# Shaping a minibinder against a LytTr domain

The target is the LytTr DNA-binding region of a protein from *Gemmatirosa kalamazoonensis*. The site spans its N-terminal segment, neighboring β-strands and a nearby helix.

Target sequence: MYDPGTHFVMLHVEEIDWIEAAASYVRVHARDRVFVLRGTMSALEQRLDLRQFARIHRSTIVNVDRVREIRPERHGDYDIVLADGRTLRLGRAYRETLLGR

Starting minibinder, 80 residues: ELEIDEKENYALFIDIIDGDKIKGQMLILIEGKKANVYLAAINKKITKELKKILKELRKKFGLEIVSFEEEEEEEEEEEQ

In silico complex, binder last:
């Protein structure tokens, strides 16, 4: 049906923990797997459900259901701690995206 | 055989690979019957191939495409 070089992987969206920008790619972190896509964070953000995902930094989108803790840091900054213990920075320009929930 | 549940949300990753090189990718975010599509390919030939796959998946799952984003490589070799 498809070319031999065609591969399909299907996930439930809840398996996606966070997404990061890396140069001209985005990396989608789903538990222990990483899917690398060519593209921009802004383009991907427009396709994501904003009730489920929040942009917390110019280079970071998180799955809100995977946030375990919003940790205050020095100088009014915040860290976002995910269910697996990973710590991400909440950018000052993006505070309302998550804290206004 | 792939199947979807309208009560679940899915991310479907599709890669077209030649050896170790990824020639094109498509991400389809499925919520019920609604699909958000992101597509990136090295040239227009691969883009058309991915769009053909998308058409088949739309028919298979009964999807309504509610958004579509395409990253294009700027290649000018197809004017042969």
């Amino acid at each position: 049906m498809y070319d031999p070089g065609t591969h399909f992987v299907m996930l439930h969206v809840e398996e996606i923990d966070w997404i990061e920008a890396a140069a001209s790619y985005v990396r989608v972190h789903a538990r222990d797997r990483v899917f690398v896509l060519r593209g921009t964070m802004s383009a991907l953000e427009q396709r994501l459900d904003l009730r489920q995902f929040a942009r917390i930094h110019r280079s970071t989108i998180v799955n809100v259901d995977r946030v375990r803790e919003i940790r205050p840091e020095r100088h009014g900054d915040y860290d976002i701690v995910l269910a697996d213990g990973r710590t991400l920075r909440l950018g000052r320009a993006y505070r309302e995206t998550l804290l206004g929930r | 055989e792939l199947e979807i549940d309208e009560k679940e949300n899915y991310a479907l990753f599709i890669d077209i690979i030649d050896g170790d090189k990824i020639k094109g990718q498509m991400l389809i975010l499925i919520e019920g019957k609604k699909a958000n599509v992101y597509l990136a390919a090295i040239n227009k030939k691969i883009t058309k191939e991915l769009k053909k796959i998308l058409k088949e998946l739309r028919k298979k799952f009964g999807l309504e495409i509610v958004s579509f984003e395409e990253e294009e490589e700027e290649e000018e070799e197809e004017e042969q």

The binder's first strand pairs with the target backbone from Gly5 to Leu11, while its other strands reach toward target Arg38 and Arg47. Each round makes substitutions in the parent, the best binder so far, and only an improvement replaces it. Every structure, gain, loss and tie here is a computational estimate rather than a measurement.

## The sheet and the N-terminal loop

In round 1, the binder bearing Ala40→Ser and Ser67→Asp is predicted to perform like the parent. Asp67, on the fourth strand, forms a salt bridge with target Arg47, while position 40 still only grazes target Arg38. The cost of pulling charges out of water may offset the new pairing.

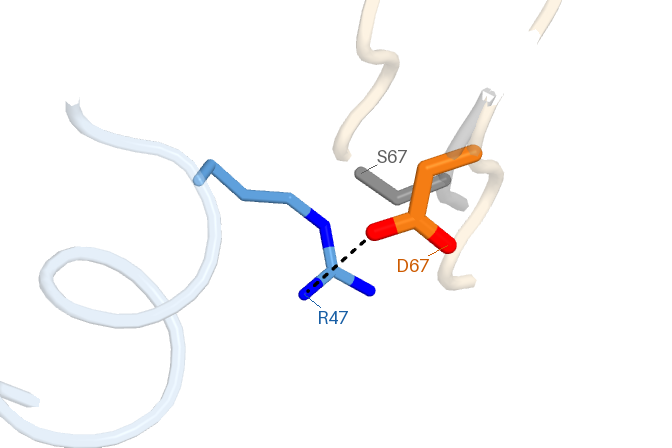
Ser67→Asp beside target Arg47, with the old side chain gray, the new one orange and the target blue. These views use one predicted model apiece and draw its polar contacts as dashes; only those that persist from model to model count as bonds in the text.

Round 2's Ile14→Leu and Leu29→Trp are predicted to strongly disfavor complex formation. On the second strand, Trp29 gives up target Arg47 and reaches Val13 and Ile16. Leu14 keeps target Phe8 and adds Thr6, but binder Leu57 replaces Ile53 against Phe8. Either change could be disturbing the fit.

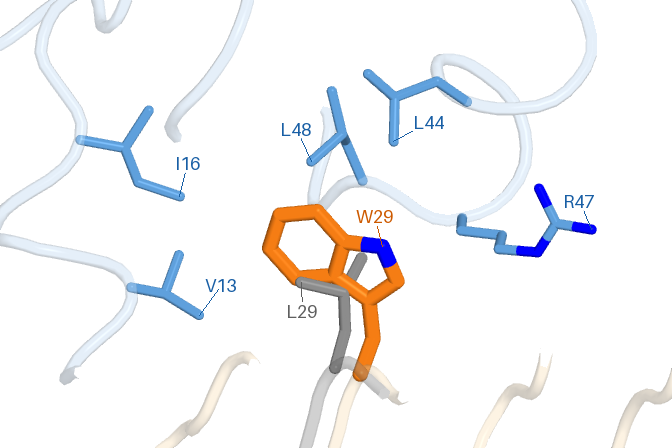
Leu29→Trp among target Val13, Ile16, Arg47 and Leu48.

With Leu2→Phe and Leu57→Met in round 3, the modelled complex seems just as tightly bound. Phe2 rests on target Met10 as leucine did, and Met57, in the binder's helix, packs more fully against target Phe8 without evident benefit.

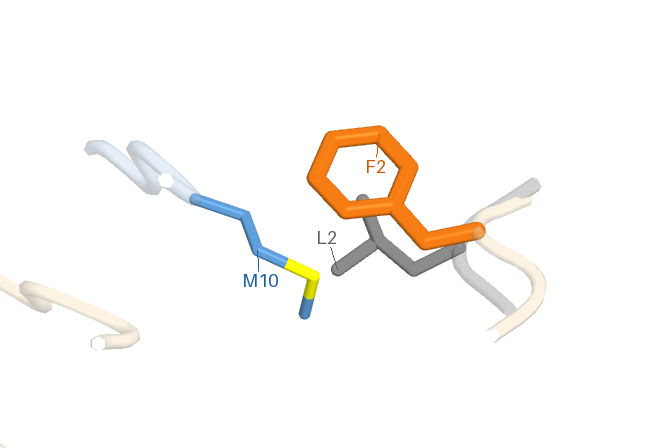
Leu2→Phe beside target Met10.

Round 4's binder, bearing Asn9→Ser and Gln25→Val, is predicted to fall far short of the parent. Ser9 preserves the contacts with target Val13. Val25 still touches target Leu37 but cannot make glutamine's hydrogen bonds to the backbone of Val36 and Arg38, the likelier source of the loss.

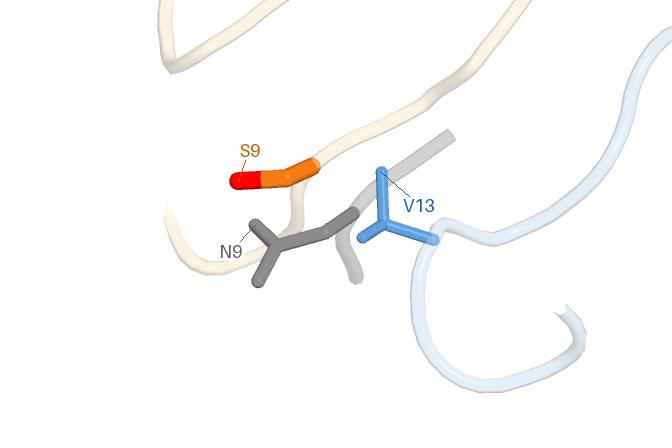
Asn9→Ser beside target Val13.

In round 5, Ile14→Asn, Ile17→Asn, Glu31→Lys and Glu69→Arg are expected to weaken association sharply. Arg69 turns a salt bridge with target Arg47 into a meeting of positive charges, and Asn17 loses its packing against target His7. Asn14 offers target Phe8 a polar partner, while Lys31 pairs with target Asp49 but approaches Arg51. Several penalties may be adding up.

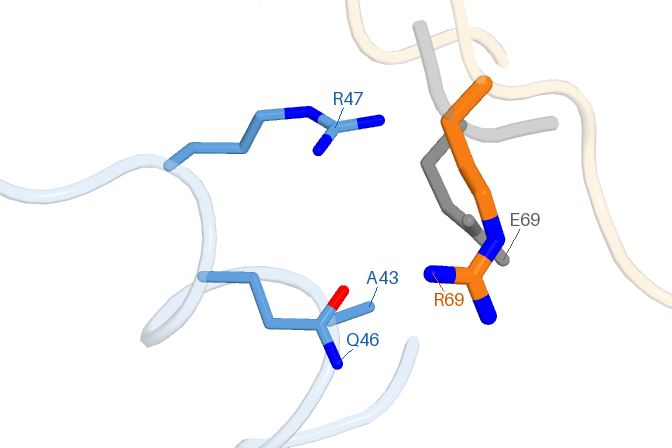
Glu69→Arg near target Ala43, Gln46 and Arg47.

With Tyr10→Arg and Leu29→Tyr in round 6, predicted binding is much looser. In the parent, Tyr10 covers target Met10 and His12, and Leu29 meets target Arg47 and Leu48. The variant cannot be placed reliably, so its contacts offer no explanation.

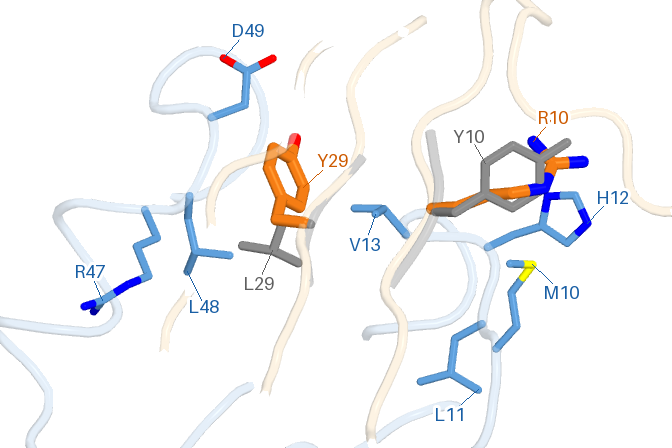
Tyr10→Arg and Leu29→Tyr with target Met10, His12, Arg47 and Leu48.

## The outer strands and the binder's helix

Round 7's binder, bearing Asn9→Ser, Glu31→Gly, Phe68→Val and Glu71→Lys, is predicted to outperform the parent, and all four substitutions carry forward. Gly31 removes a negative charge near target Asp49, and Ser9 keeps its hold on target Val13. Val68 loses a backbone hydrogen bond to target Arg47, and Lys71 has no stable partner. Relief of repulsion is plausible, though not isolated here.

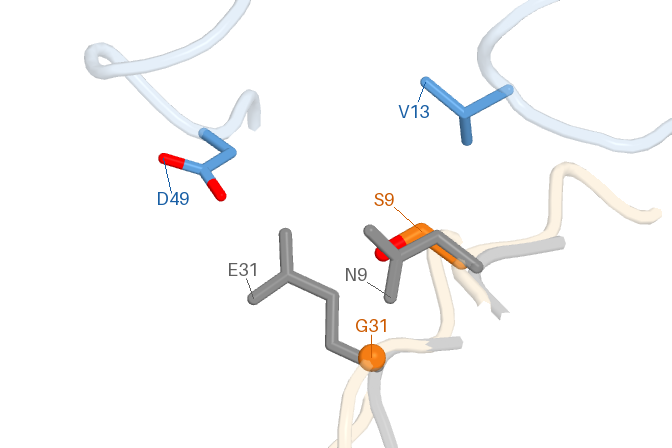
Asn9→Ser and Glu31→Gly with target Val13 and Asp49.

Relative to this new parent, round 8's Tyr10→Phe, Phe13→Ile, Ile14→Met and Asp15→Ile are computed to strongly disfavor the complex. All lie on the pairing strand, and no dependable arrangement emerges. One suspect is the loss of the Phe13 ring, which nestles among target Leu11, Val28, Phe35 and Leu37.

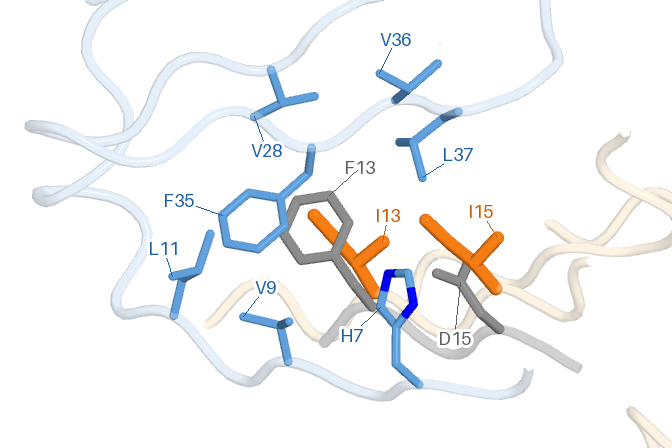
Phe13→Ile and Asp15→Ile with target His7, Val9, Leu11, Val28 and Phe35.

With Glu56→Asp and Glu69→His in round 9, the modelled complex seems more tightly bound, and both are kept. In the helix, Asp56 packs against and hydrogen-bonds to target Tyr2, whereas the longer glutamate had no lasting contact. His69 stays against target Ala43 and Arg47 without the salt bridge. Binder Ile16 and Lys23 also engage target Asp3, so a better grip on the N-terminus may explain the gain.

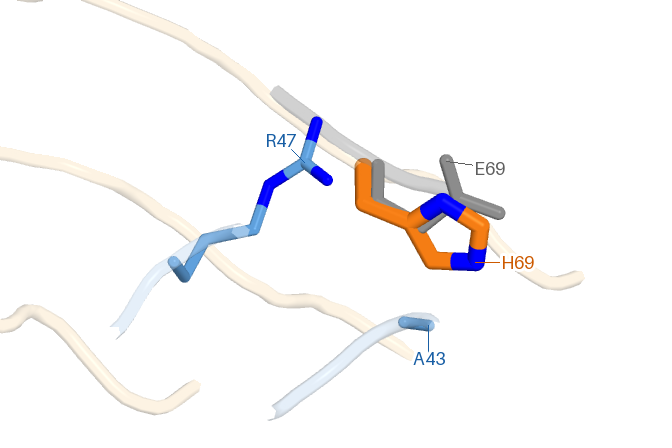
Glu69→His beside target Ala43 and Arg47.

In round 10, the binder bearing Ser9→Asn, Leu12→Ser, Val37→Met and Ile53→Thr is predicted to underperform badly. Its placement is uncertain. Binder Leu12 and Ile53 both touch target Phe8 in the parent, and small polar replacements would probably cover that ring poorly.

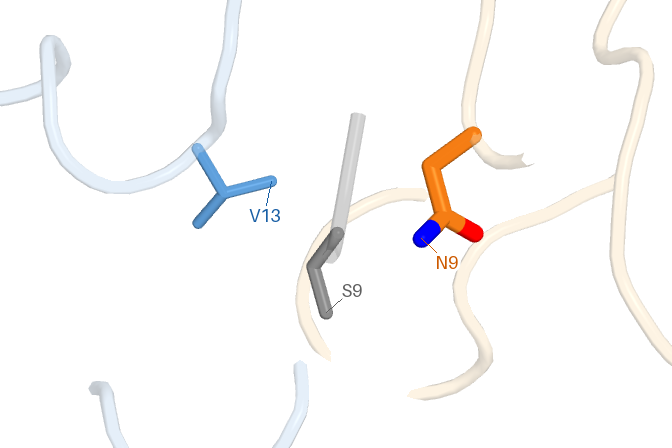
Ser9→Asn beside target Val13, with the variant laid onto the parent's pose.

Round 11's Glu6→Pro, Ile14→Val, Phe61→Leu and Val68→Met leave predicted complex formation about unchanged. Val14, β-branched like isoleucine, still meets target Phe8, and Pro6 and Met68 make no stable contact. Position 61 lets go of target Met10, and binder Ile16 and Lys23 release target Asp3, suggesting these contacts are dispensable.

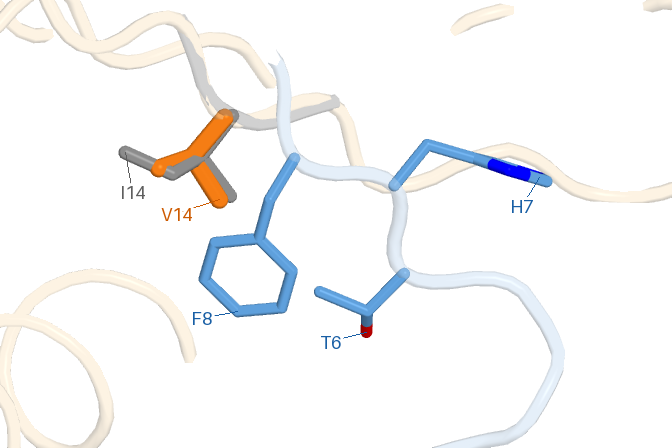
Ile14→Val beside target Thr6, His7 and Phe8.

## Around the target's helix and N-terminal segment

With Tyr38→Met and Ala40→Ser in round 12, predicted binding tightens, and the pair joins the parent. On the third strand, Tyr38 hydrogen-bonded to the backbone of target Arg38 and Gly39. Flexible, nonpolar Met38 instead lies along the target helix at Ala43, Leu44 and Arg47, while Ser40 settles against target Arg38. Better packing may outweigh the lost hydrogen bonds, though neither substitution is tested alone.

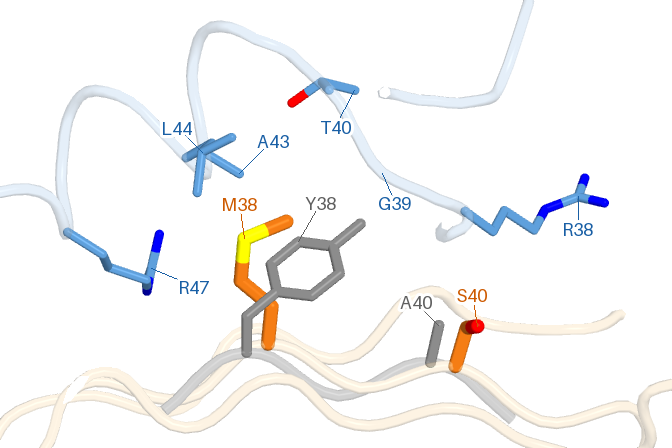
Tyr38→Met and Ala40→Ser with target Arg38, Ala43, Leu44 and Arg47.

Round 13's binder, bearing Glu3→Thr and Ser9→Asn, is expected to match the parent. Position 3 still only brushes target Met10. Position 9 hydrogen-bonds to target Val13 through its backbone, which probably explains why either side chain serves.

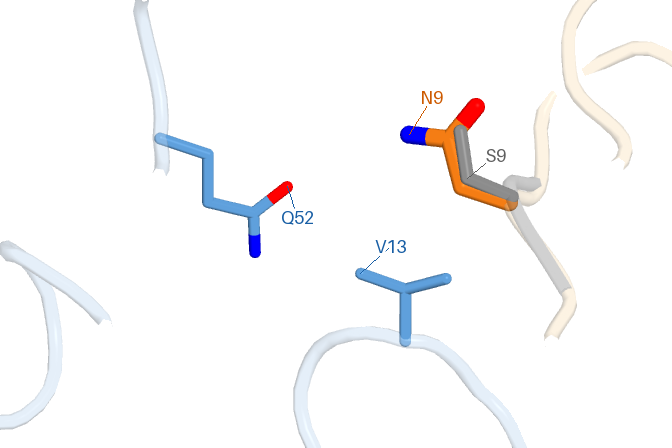
Ser9→Asn near target Val13 and Gln52.

In round 14, Ile4→Trp and Ile53→Leu are predicted to disfavor complex formation. Trp4 stays on target Met10, while Leu53 keeps target Phe8 but loses Tyr2. Packing against target Asp3 and Arg38 also lapses elsewhere. Isoleucine's shape may suit the two aromatic rings better, although tryptophan's bulk could contribute.

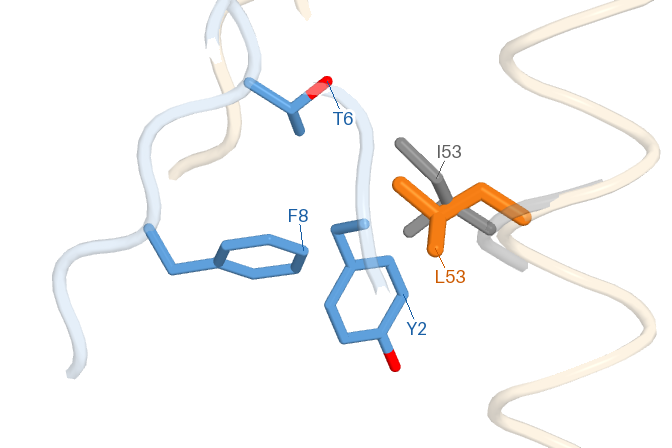
Ile53→Leu near target Tyr2, Thr6 and Phe8.

With Leu12→His and Asp56→Gln in round 15, the modelled complex seems far more loosely bound. His12 retains target Met10 but loses Phe8, and both Gln56 and binder Ile53 come away from target Tyr2. This again suggests that covering these rings matters.

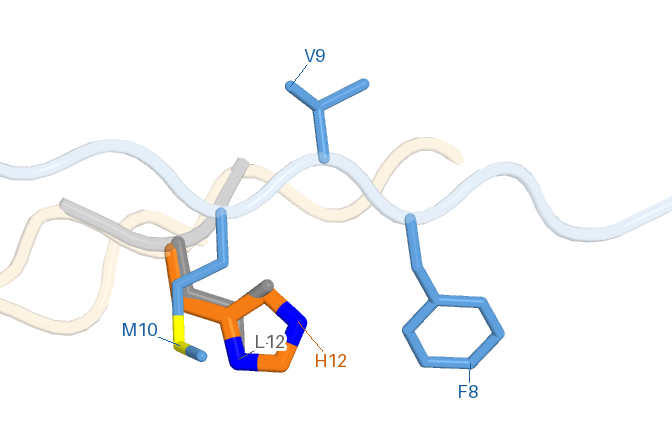
Leu12→His beside target Phe8, Val9 and Met10.

Round 16's binder, bearing Glu8→Thr and Lys23→Tyr, is predicted to trail the parent. Tyr23 forfeits the salt bridge to target Asp3. Thr8 leaves target His12 for Val13 and Gln52, and the surrounding loop gains a salt bridge to target Arg51 while binder Leu2 and Ser9 lose packing. The new contacts apparently fail to compensate.

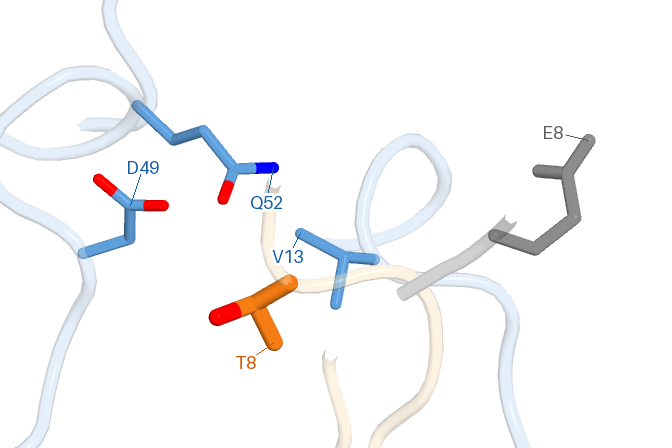
Glu8→Thr near target Val13, Asp49 and Gln52, with the parent laid onto the variant's pose.

## The pairing strand and the target's arginines

Round 17's Ala11→Glu and Phe13→Tyr are computed to strongly disfavor association. No trustworthy pose results. Both positions pair with the target backbone beside a nonpolar patch, where burying a carboxylate or hydroxyl would likely be costly.

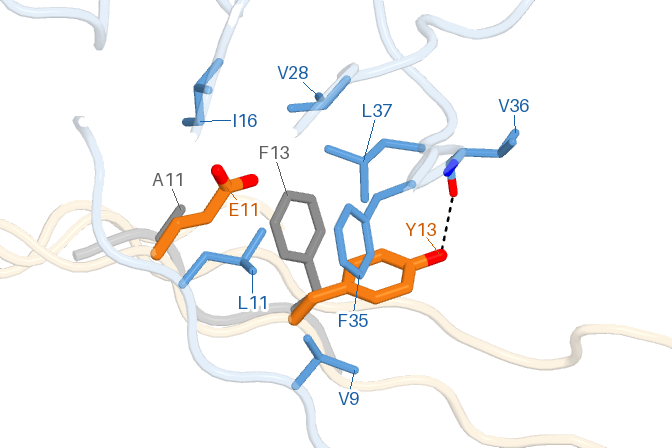
Ala11→Glu and Phe13→Tyr among target Val9, Leu11, Val28 and Phe35.

With Ala11→Tyr, Val37→Trp, Ser67→Tyr and His69→Glu in round 18, expected binding is much weaker. This variant's position is also unresolved. Three large aromatics may crowd the interface, and the changes replace Ser67 and His69, which both engage target Arg47 in the parent.

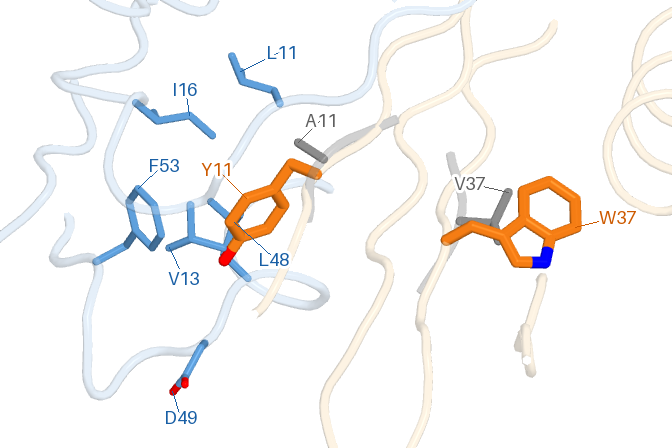
Ala11→Tyr and Val37→Trp with target Leu11, Val13, Ile16 and Leu48.

In round 19, the binder bearing Lys71→Leu and Glu73→Phe is predicted to perform like the parent. Leu71 removes a positive charge near target Arg38, while Phe73 trades a salt bridge with that arginine for packing. The effects may cancel.

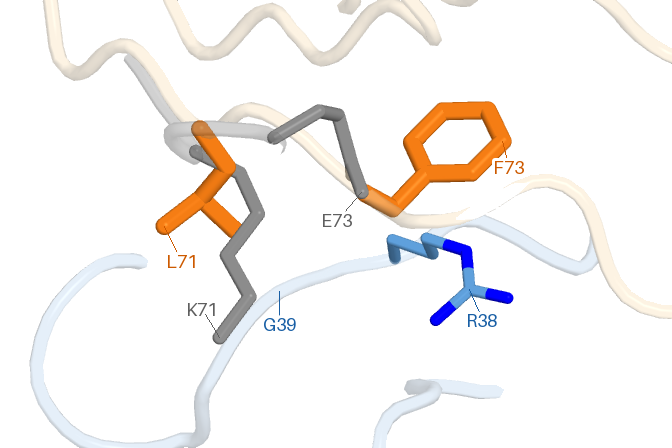
Lys71→Leu and Glu73→Phe beside target Arg38 and Gly39.

## The whole interface

The best design is the one from round 12, with a confidently modelled interface and far better predicted binding than the start. It carries Asn9→Ser, Glu31→Gly, Tyr38→Met, Ala40→Ser, Glu56→Asp, Phe68→Val, Glu69→His and Glu71→Lys.

Final sequence: ELEIDEKESYALFIDIIDGDKIKGQMLILIGGKKANVMLSAINKKITKELKKILKDLRKKFGLEIVSVHEKEEEEEEEEQ

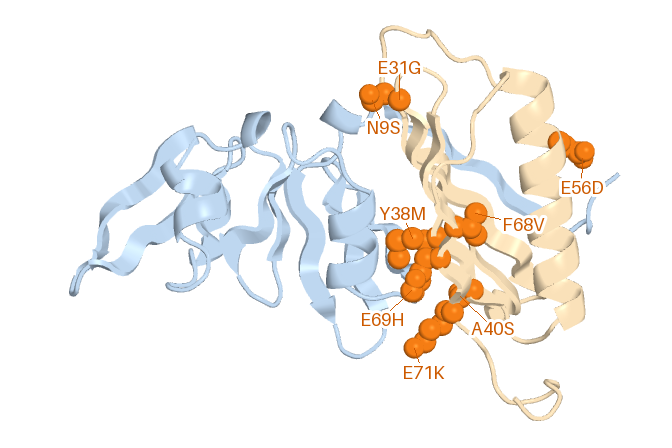
The final complex, with the target pale blue, the binder pale orange and side chains that differ from the start as orange spheres.

Because substitutions come in groups, preferences at single positions are inferences. Above all, the predictions favor an intact pairing strand: small Ala11, Phe13 in the target's nonpolar patch, and aliphatic residues at 12 and 14 against target Phe8. In the binder's helix, they favor Ile53 and the short, hydrogen-bonding Asp56 against target Tyr2.

Across the sheet, they favor Gln25 for hydrogen bonds to the target backbone, with moderately sized nonpolar Leu29 and Met38 against the target helix. They argue against bulk or charge at binder position 11, polar groups at 12 and 13, and large aromatics at 29. Like charges facing target Arg47 or Asp49 also look best avoided, though adding a salt bridge does not necessarily improve predicted binding.